# Nanobody substitutions against a Eubacteriales transcriptional regulator

The target is "Transcriptional regulatory protein, C terminal", from Eubacteriales.

Target sequence: MRYYKNLSIDESNRTVKKEGQSIHLTAMEYQLFVTLLDHSGRVCSRNLLLSSAWHITTPIQTRTVDVHIAKLRKKLDLGQNDLKTVTRQGYALSG

Starting nanobody, numbered sequentially along the chain: DVQLQASGGGSVQAGGSLRLSCVASQNIDDFFYMGWYRQVPGSQRERVALIIFDYAEYAGSVEGRFTISRDNAKNSIYLQMNNLKPEDSAVYYCRAQDFGSYWGQGTQVTVSS

In silico complex, binder last:
């Protein structure tokens, strides 16, 4: 069981709860969130997120990271102070 | 369980065109990526095209002739194959990847000279 603020993460079942209430994440949303959590407090470049979450090891241009960050912010109620955009560098989950 | 249904194969003369379709049983945005592969008897499957949301990538042997695309509203990807050559003859498979790997049934493409 892992925790981030008012979220609890059960890695065995790939489930997330907010204050005891289940939040449905797709496989991609869950994998992206866990990847960010593993790097908590550090800026994750879009290429690092592609390699760690999507398992794509070549640098590519895609908006899939940006789209899924927006989905996470909405579903997990994470503001800019929680899931930060670091201009021209990537994204960070604040620690 | 993820299911992929490929269709659109057939026989065509060299220089002709075909369009393959693959319909997924779920929203295709939920996969890490999708793609098209092909296999001739006695060989391993080879990747022909890969699509990740708005990014597409191709094997060198088909670049400029084949186009992969997606239609999220129909949970589908497509492979438009133009200027077909006899060496493009193979069974074509669609693939989707998340934590597991999912394959469609093959669809035969036969290009005669």
């Amino acid at each position: 069981m892992r925790y981030y603020k008012n979220l609890s993460i059960d890695e065995s079942n790939r489930t997330v709860k907010k204050e005891g209430q289940s939040i449905h994440l797709t496989a991609m949303e869950y994998q992206l969130f866990v990847t960010l959590l593993d790097h908590s407090g550090r800026v994750c470049s879009r290429n690092l997120l592609l390699s760690s979450a999507w398992h794509i090891t070549t640098p590519i241009q895609t908006r899939t990271v940006d789209v899924h960050i927006a989905k996470l912010r909405k579903k997990l109620d994470l503001g800019q102070n929680d899931l930060k955009t670091v201009t021209r560098q990537g994204y960070a989950l604040s620690g | 369980d993820v299911q992929l249904q490929a269709s659109g194969g057939g026989s065509v003369q060299a220089g002709g065109s075909l369009r393959l379709s693959c319909v997924a049983s779920q929203n295709i945005d939920d996969f890490f990526y999708m793609g098209w592969y092909r296999q001739v008897p006695g060989s391993q499957r080879e990747r022909v095209a890969l699509i990740i949301f708005d990014y597409a990538e191709y094997a060198g042997s088909v670049e400029g002739r084949f186009t992969i695309s997606r239609d999220n509203a129909k949970n589908s990807i497509y492979l438009q194959m133009n200027n077909l050559k006899p060496e493009d003859s193979a069974v074509y498979y669609c693939r989707a990847q998340d934590f597991g790997s999912y394959w469609g049934q093959g669809t035969q493409v036969t290009v005669s000279s």

All structures and binding outcomes here are computed predictions, not measurements.

## 1. Y33D and D54S

Binder Y33, in CDR1, has no steady target contact. D54, in CDR2, packs against and hydrogen-bonds to target T62, and engages R63 through its backbone and a salt bridge. How does substituting both compare with the starting design?

Prediction: The predicted effect is negative, so the starting design remains the running best. No reliable pose emerges. Serine cannot form the salt bridge, a plausible cost, though either substitution could be responsible.

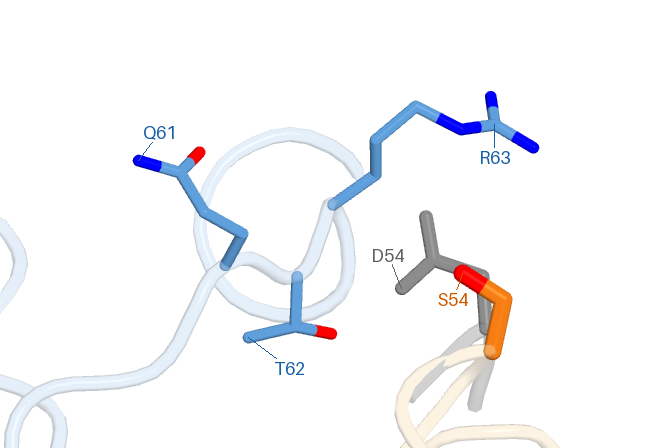
D54S laid onto the earlier pose near target Q61, T62 and R63, with the old side chain gray, the new one orange and target residues blue. Only one of the repeated predictions is pictured each time, with dashes for its possible hydrogen bonds; some don't hold up in repeat predictions, and the text doesn't count them.

## 2. F32V

Binder F32, in CDR1, rests against M28 and Q31 on a target helix. What happens with valine here?

Prediction: The variant is disfavored by the calculation and is dropped. Its placement is uncertain. Valine is hydrophobic too, but probably too short to cover the surface the ring reaches.

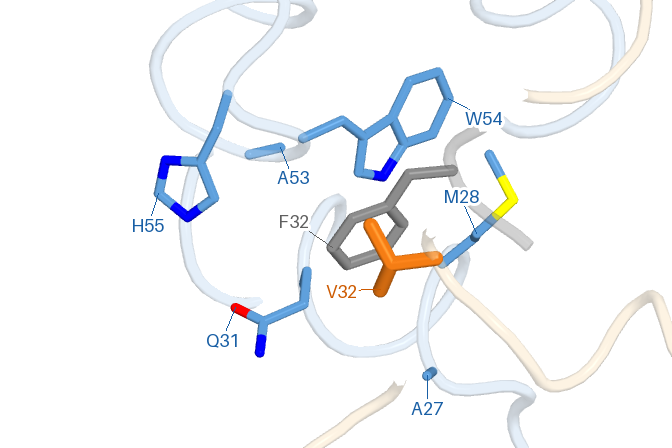
F32V near target A27, M28, Q31, W54 and H55.

## 3. D54I

Binder D54 makes polar contacts with target loop residues T62 and R63. What does isoleucine do in its place?

Prediction: D54I is predicted to diminish binding and is not kept. The model finds no convincing pose. This lone substitution suggests that the carboxylate matters, since isoleucine offers neither charge nor side-chain hydrogen bonds.

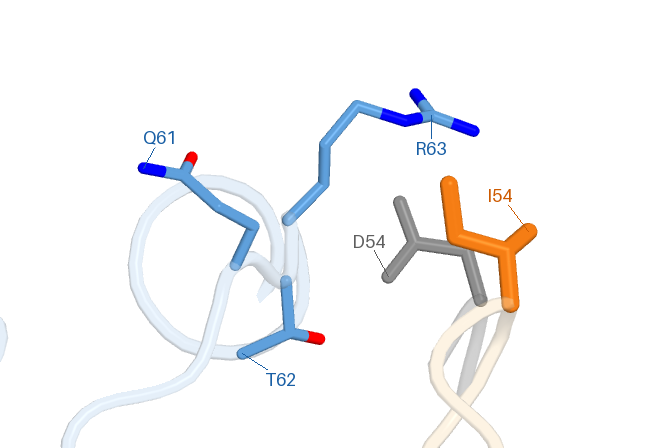
D54I laid onto the earlier pose beside target Q61, T62 and R63.

## 4. D54V and F99Q

Binder D54 pairs with target R63, while F99, in CDR3, lies against target R14 and A27. How do valine and glutamine fare?

Prediction: This variant is less likely to bind, by the model, and is set aside without a dependable pose. Losing the charge may be enough, so the cost of removing the ring is unknown.

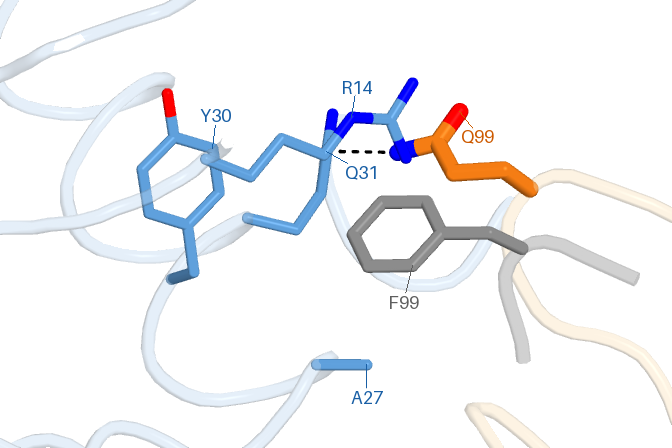
F99Q near target R14, A27, Y30 and Q31.

## 5. I52E

Binder I52, in CDR2, touches I56 in a target loop. What follows from introducing glutamate?

Prediction: The calculation disfavors I52E, leaving the running best unchanged. No trustworthy pose results, probably because a charge is costly to bury against a hydrophobic neighbor.

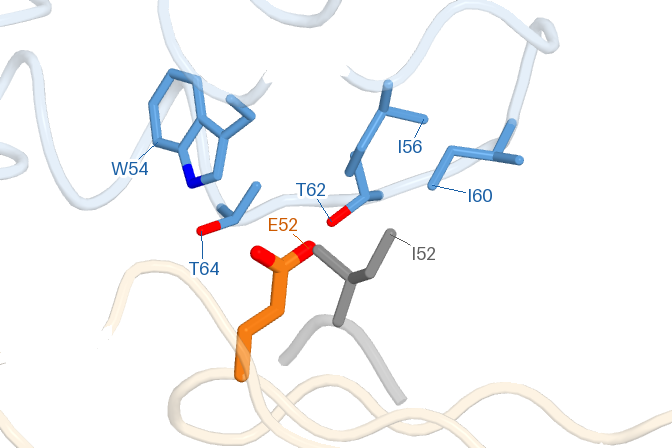
I52E among target W54, I56, I60, T62 and T64.

## 6. D54Q and F99Y

Binder D54 bonds to target T62 and R63, and F99 contacts target R14 and A27. What if one becomes a neutral amide and the other gains a hydroxyl?

Prediction: Together they are predicted to diminish binding, and neither is kept. The pose is unresolved. Glutamine can hydrogen-bond but is longer than aspartate and uncharged, which may explain the result without implicating tyrosine.

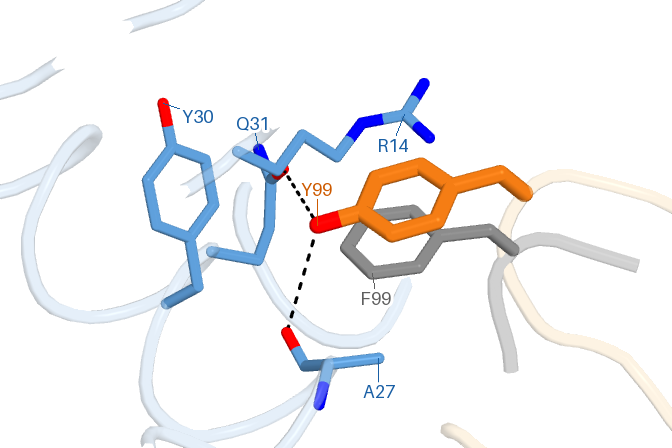
F99Y near target R14, A27, Y30 and Q31.

## 7. D98L

Binder D98, in CDR3, only grazes target A27. How does leucine compare?

Prediction: The predicted effect is negative, and D98 stays. The variant has no reliable pose, which the loss of so faint a contact does not explain.

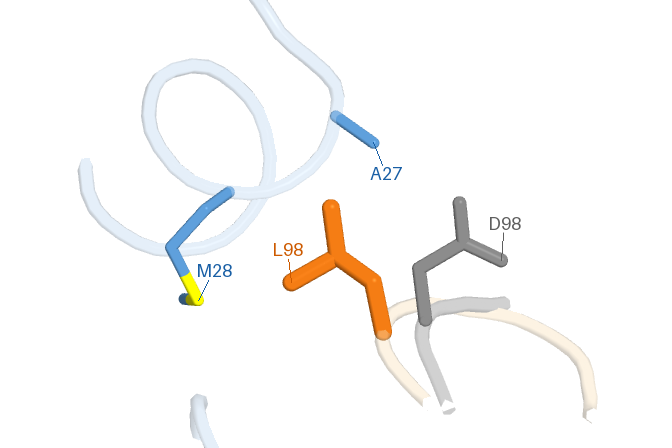
D98L laid onto the earlier pose near target A27 and M28.

## 8. Y55G and E57K

In CDR2, binder Y55 leans on target I60, and E57 has no consistent contact. What comes of removing the ring and reversing the charge?

Prediction: The pair is predicted to boost binding greatly and becomes the running best. G55 brushes target I60, Q61 and T62, while K57 packs against T58. Binder Y33 and L50 now reach target I56, and binder I52 reaches I60. Glycine may let CDR2 settle closer to the target loop, but the two substitutions cannot be credited separately.

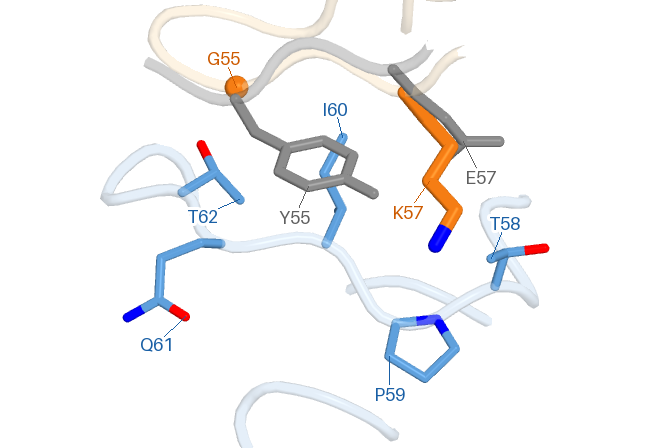
Y55G and E57K along target T58, P59, I60, Q61 and T62.

## 9. K57Y and F99G

Binder K57 contacts target T58, and F99 lies on target R14, A27 and Q31. What happens when position 57 gains a ring and position 99 loses one?

Prediction: The variant is disfavored by the calculation and is discarded. The pose shifts: Y57 packs along target I60, Q61 and T62, hydrogen-bonding to the Q61 backbone and T62, while G99 only skims H55. Binder D30 leaves target T26, and binder I52 leaves W54 and I60. The new bonds apparently do not repay the lost packing.

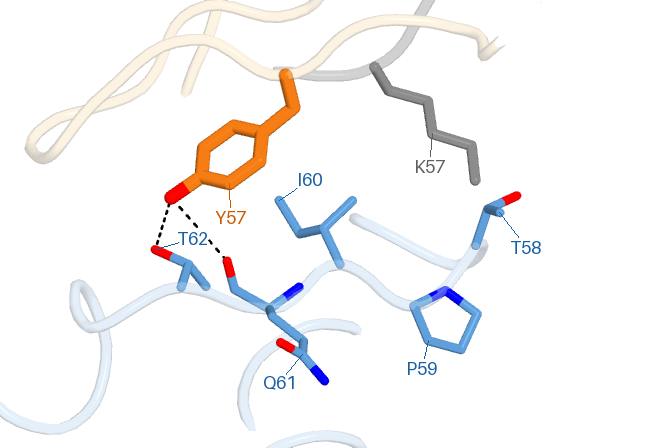
K57Y beside target T58, P59, I60, Q61 and T62.

## 10. I52V

Binder I52 now sits against target W54, I60 and T64. What does trimming one carbon do?

Prediction: The predicted effect is positive, and V52 joins the running best. It packs against target I56, I60, T62 and T64, and its backbone hydrogen-bonds to T62. Valine probably fits this space better while keeping the hydrophobic character that glutamate lacks.

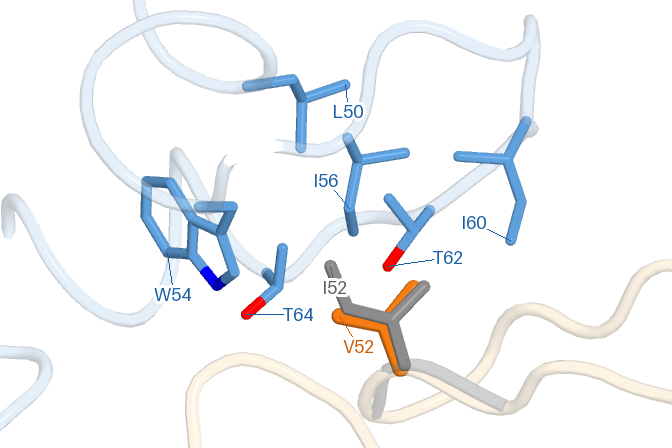
I52V among target W54, I56, I60, T62 and T64.

## 11. G55H

Binder G55 lightly touches target I60, Q61 and T62. How does histidine fare there?

Prediction: By the model, this variant is much less likely to bind, so glycine stays. No credible pose is found. A side chain may crowd the target loop, or CDR2 may need a backbone shape that glycine adopts most easily.

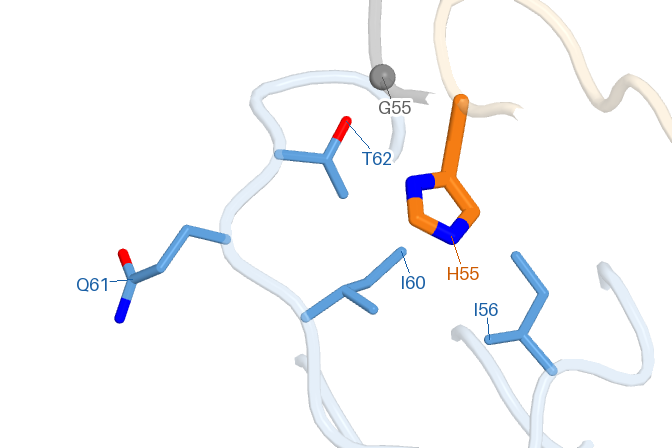
G55H near target I56, I60, Q61 and T62.

## 12. Y33A

Binder Y33 packs against target I56 in the running best. What is the effect of alanine?

Prediction: Y33A is predicted to diminish binding sharply and is rejected. The pose becomes uncertain. Although it has no steady contact in the starting design, the ring now seems important for covering I56 or supporting nearby binder loops.

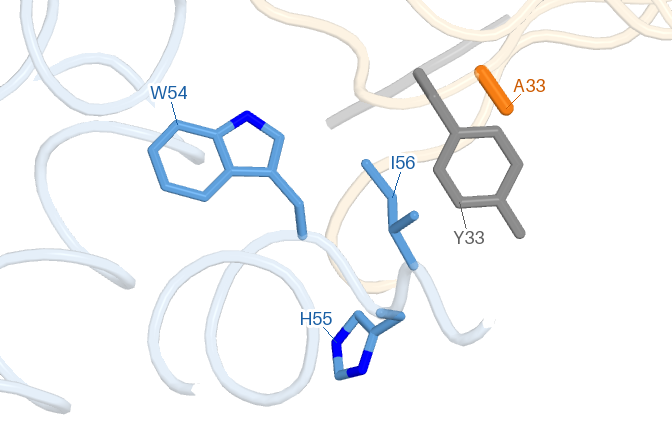
Y33A near target W54, H55 and I56.

## 13. Y33S and G55L

Binder Y33 covers target I56, and G55 skirts target I60, Q61 and T62. What if the first shrinks and the second grows?

Prediction: The calculation strongly disfavors the pair, and neither is carried forward. There is no dependable pose. In line with variants 11 and 12, either the missing ring or the added bulk could be responsible.

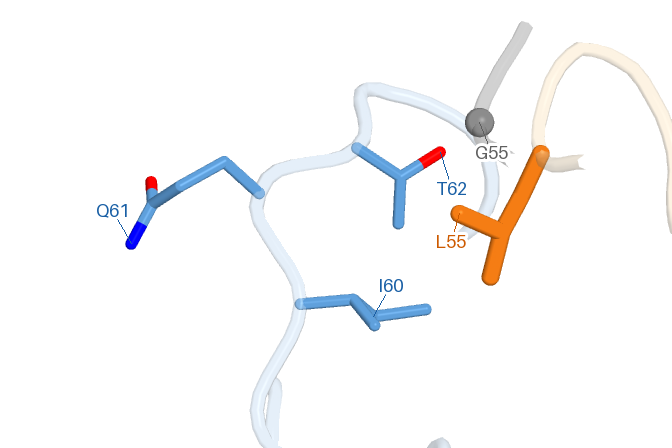
G55L beside target I60, Q61 and T62.

## 14. K57R and D98S

Binder K57 packs on target T58 and hydrogen-bonds to the P59 backbone, while D98 grazes target A27. How do arginine and serine compare?

Prediction: The variant is favored by the calculation and becomes the running best. R57 keeps lysine's contacts and also packs against P59, while S98 still only brushes A27. Binder Y33 gains target H55, and F99 loses Q31. Arginine's broad, flat tip may suit the loop, though serine could also contribute.

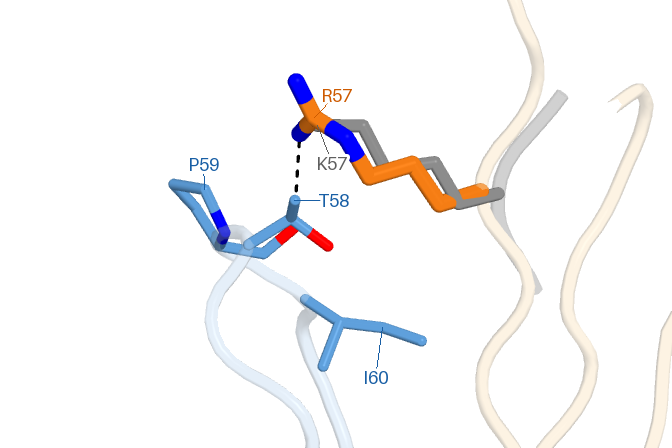
K57R beside target T58, P59 and I60.

## 15. F32V and F53W

Binder F32 now contacts target A27, M28, Q31, W54 and H55. F53, in CDR2, lies on target R63, T64 and V67. What follows from shrinking one and enlarging the other?

Prediction: The predicted effect is strongly negative, and both phenylalanines stay. V32 reaches only target M28, W54 and I56, and W53 misses T64. Binder Y33 loses target H55, and V52 loses I56 and T64. Packing appears to loosen, but F32V is already disfavored alone, so tryptophan's share is unclear.

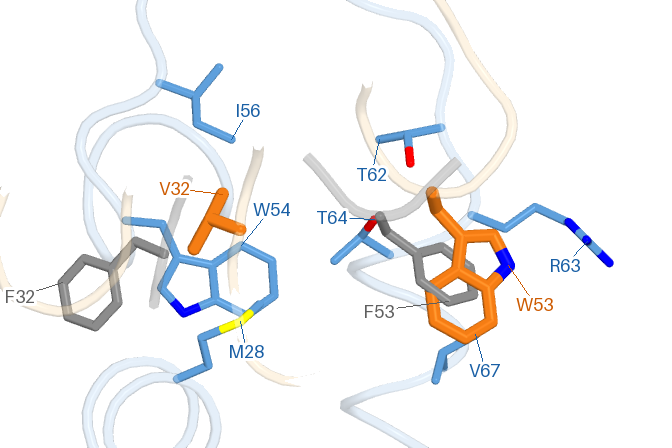
F32V and F53W with target M28, W54, I56, R63, T64 and V67.

## 16. V52I and S98D

Binder V52 contacts target I56, T62 and T64, while S98 just reaches target A27. What happens when both return to their starting residues?

Prediction: The reversal is predicted to diminish binding greatly and is not adopted. I52 trades target I56 for W54 and I60, and D98 packs on A27. Binder Y33, R57 and F99 lose target H55, P59 and Y30, respectively. The extra bulk at 52 may displace its neighbors. I52 also makes a backbone hydrogen bond to T62 here, so that bond is unlikely to explain valine's advantage.

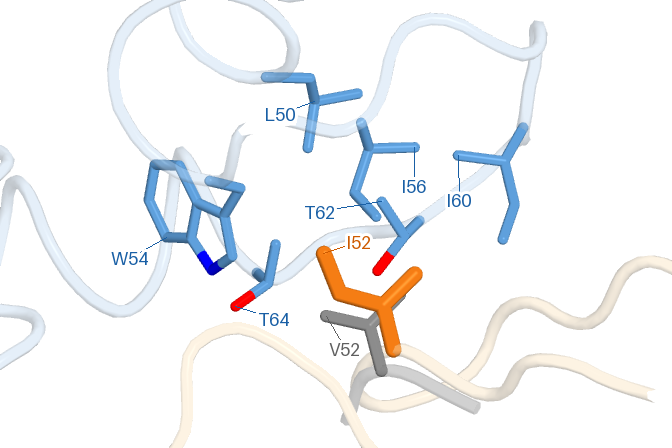
V52I among target W54, I56, I60, T62 and T64.

## 17. D54K and A56M

Binder D54 still bonds to target T62 and R63, and A56, also in CDR2, grazes target I60. How do lysine and methionine fare?

Prediction: This variant is far less likely to bind, by the model, and is dropped. K54 makes no steady contact, and M56 comes no more firmly against I60. Binder V52, F53 and R57 lose target T62, R63 and P59, respectively. Replacing a salt bridge with like charges is the probable cause, though methionine is not tested alone.

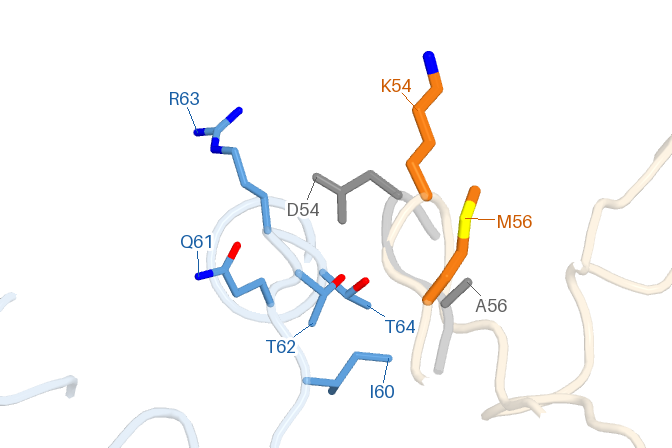
D54K and A56M near target I60, Q61, T62, R63 and T64.

## 18. Y33Q and G55A

Binder Y33 packs on target H55 and I56, and G55 brushes target I60, Q61 and T62. What do glutamine and alanine bring?

Prediction: The pair is strongly disfavored by the calculation, and the running best stands. Q33 hydrogen-bonds to the backbone of target W54 and H55, and A55 packs on I60 and T62. However, binder V52 and D54 lose packing on T62, and F53 loses R63. Even a methyl group may push CDR2 away, and polar bonds may not replace the ring.

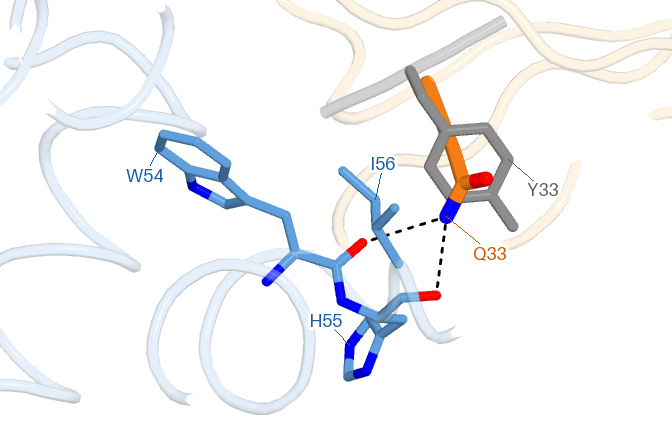
Y33Q near target W54, H55 and I56.

## 19. G55L and F99I

Binder G55 borders target I60, Q61 and T62, while F99 rests on target R14, A27 and Y30. What is the effect of branched hydrophobic residues at both?

Prediction: The predicted effect is strongly negative, and neither is kept. No reliable pose forms. Leucine at 55 could suffice to explain this, leaving isoleucine's role unsettled.

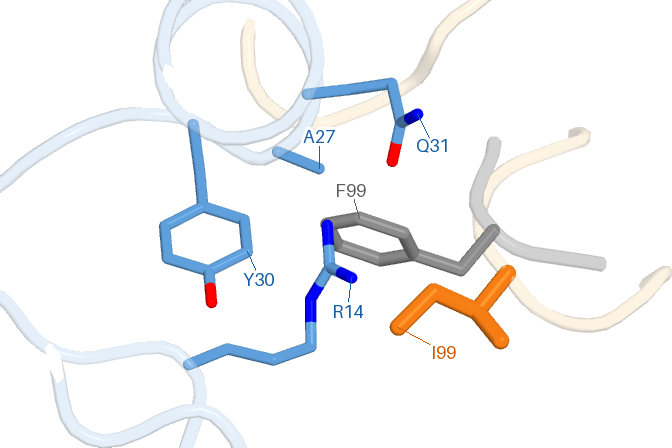
F99I near target R14, A27, Y30 and Q31.

## The overall best design

Variant 14 is the overall best. It carries I52V, Y55G, E57R and D98S, has a confidently modelled interface, and is predicted to bind far better than the starting design.

Final sequence: DVQLQASGGGSVQAGGSLRLSCVASQNIDDFFYMGWYRQVPGSQRERVALIVFDGARYAGSVEGRFTISRDNAKNSIYLQMNNLKPEDSAVYYCRAQSFGSYWGQGTQVTVSS

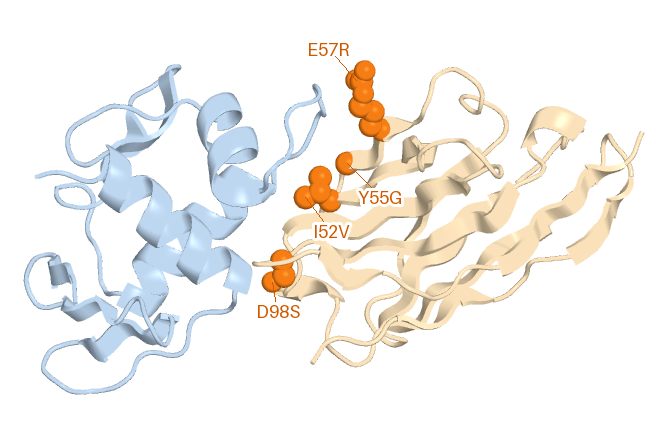
The whole final complex, with the target pale blue, the binder pale orange and side chains that differ from the start as orange spheres.

## What this target wants from a binder

The predictions favor a CDR2 that fits closely along the target loop from H55 to R63. That means a compact hydrophobic valine at binder position 52, aspartate at 54 to engage target T62 and R63, and glycine at 55. A long, positive side chain at 57 appears to suit target T58 and P59, although it is never tested alone. Binder L50 adds packing on target I56, framework R47 hydrogen-bonds to T58, and binder D30 rests on T26.

Aromatic residues carry much of the remaining interface. Binder F32 spans the target's A27, M28 and Q31 across to W54 and H55, while Y33 covers H55 and I56. F53 lies on target R63, T64 and V67, and F99 on R14, A27 and Y30. The evidence is firmer for 32 and 33, because 53 and 99 change only alongside other positions. Serine at 98 is compatible with the best design, though its own contribution is unknown.

The predictions argue against losing the negative charge at 54, placing glutamate at 52, adding a side chain at 55, shrinking the rings at 32 and 33, or putting leucine at 98. New hydrogen bonds do not appear to compensate when the surrounding packing is lost.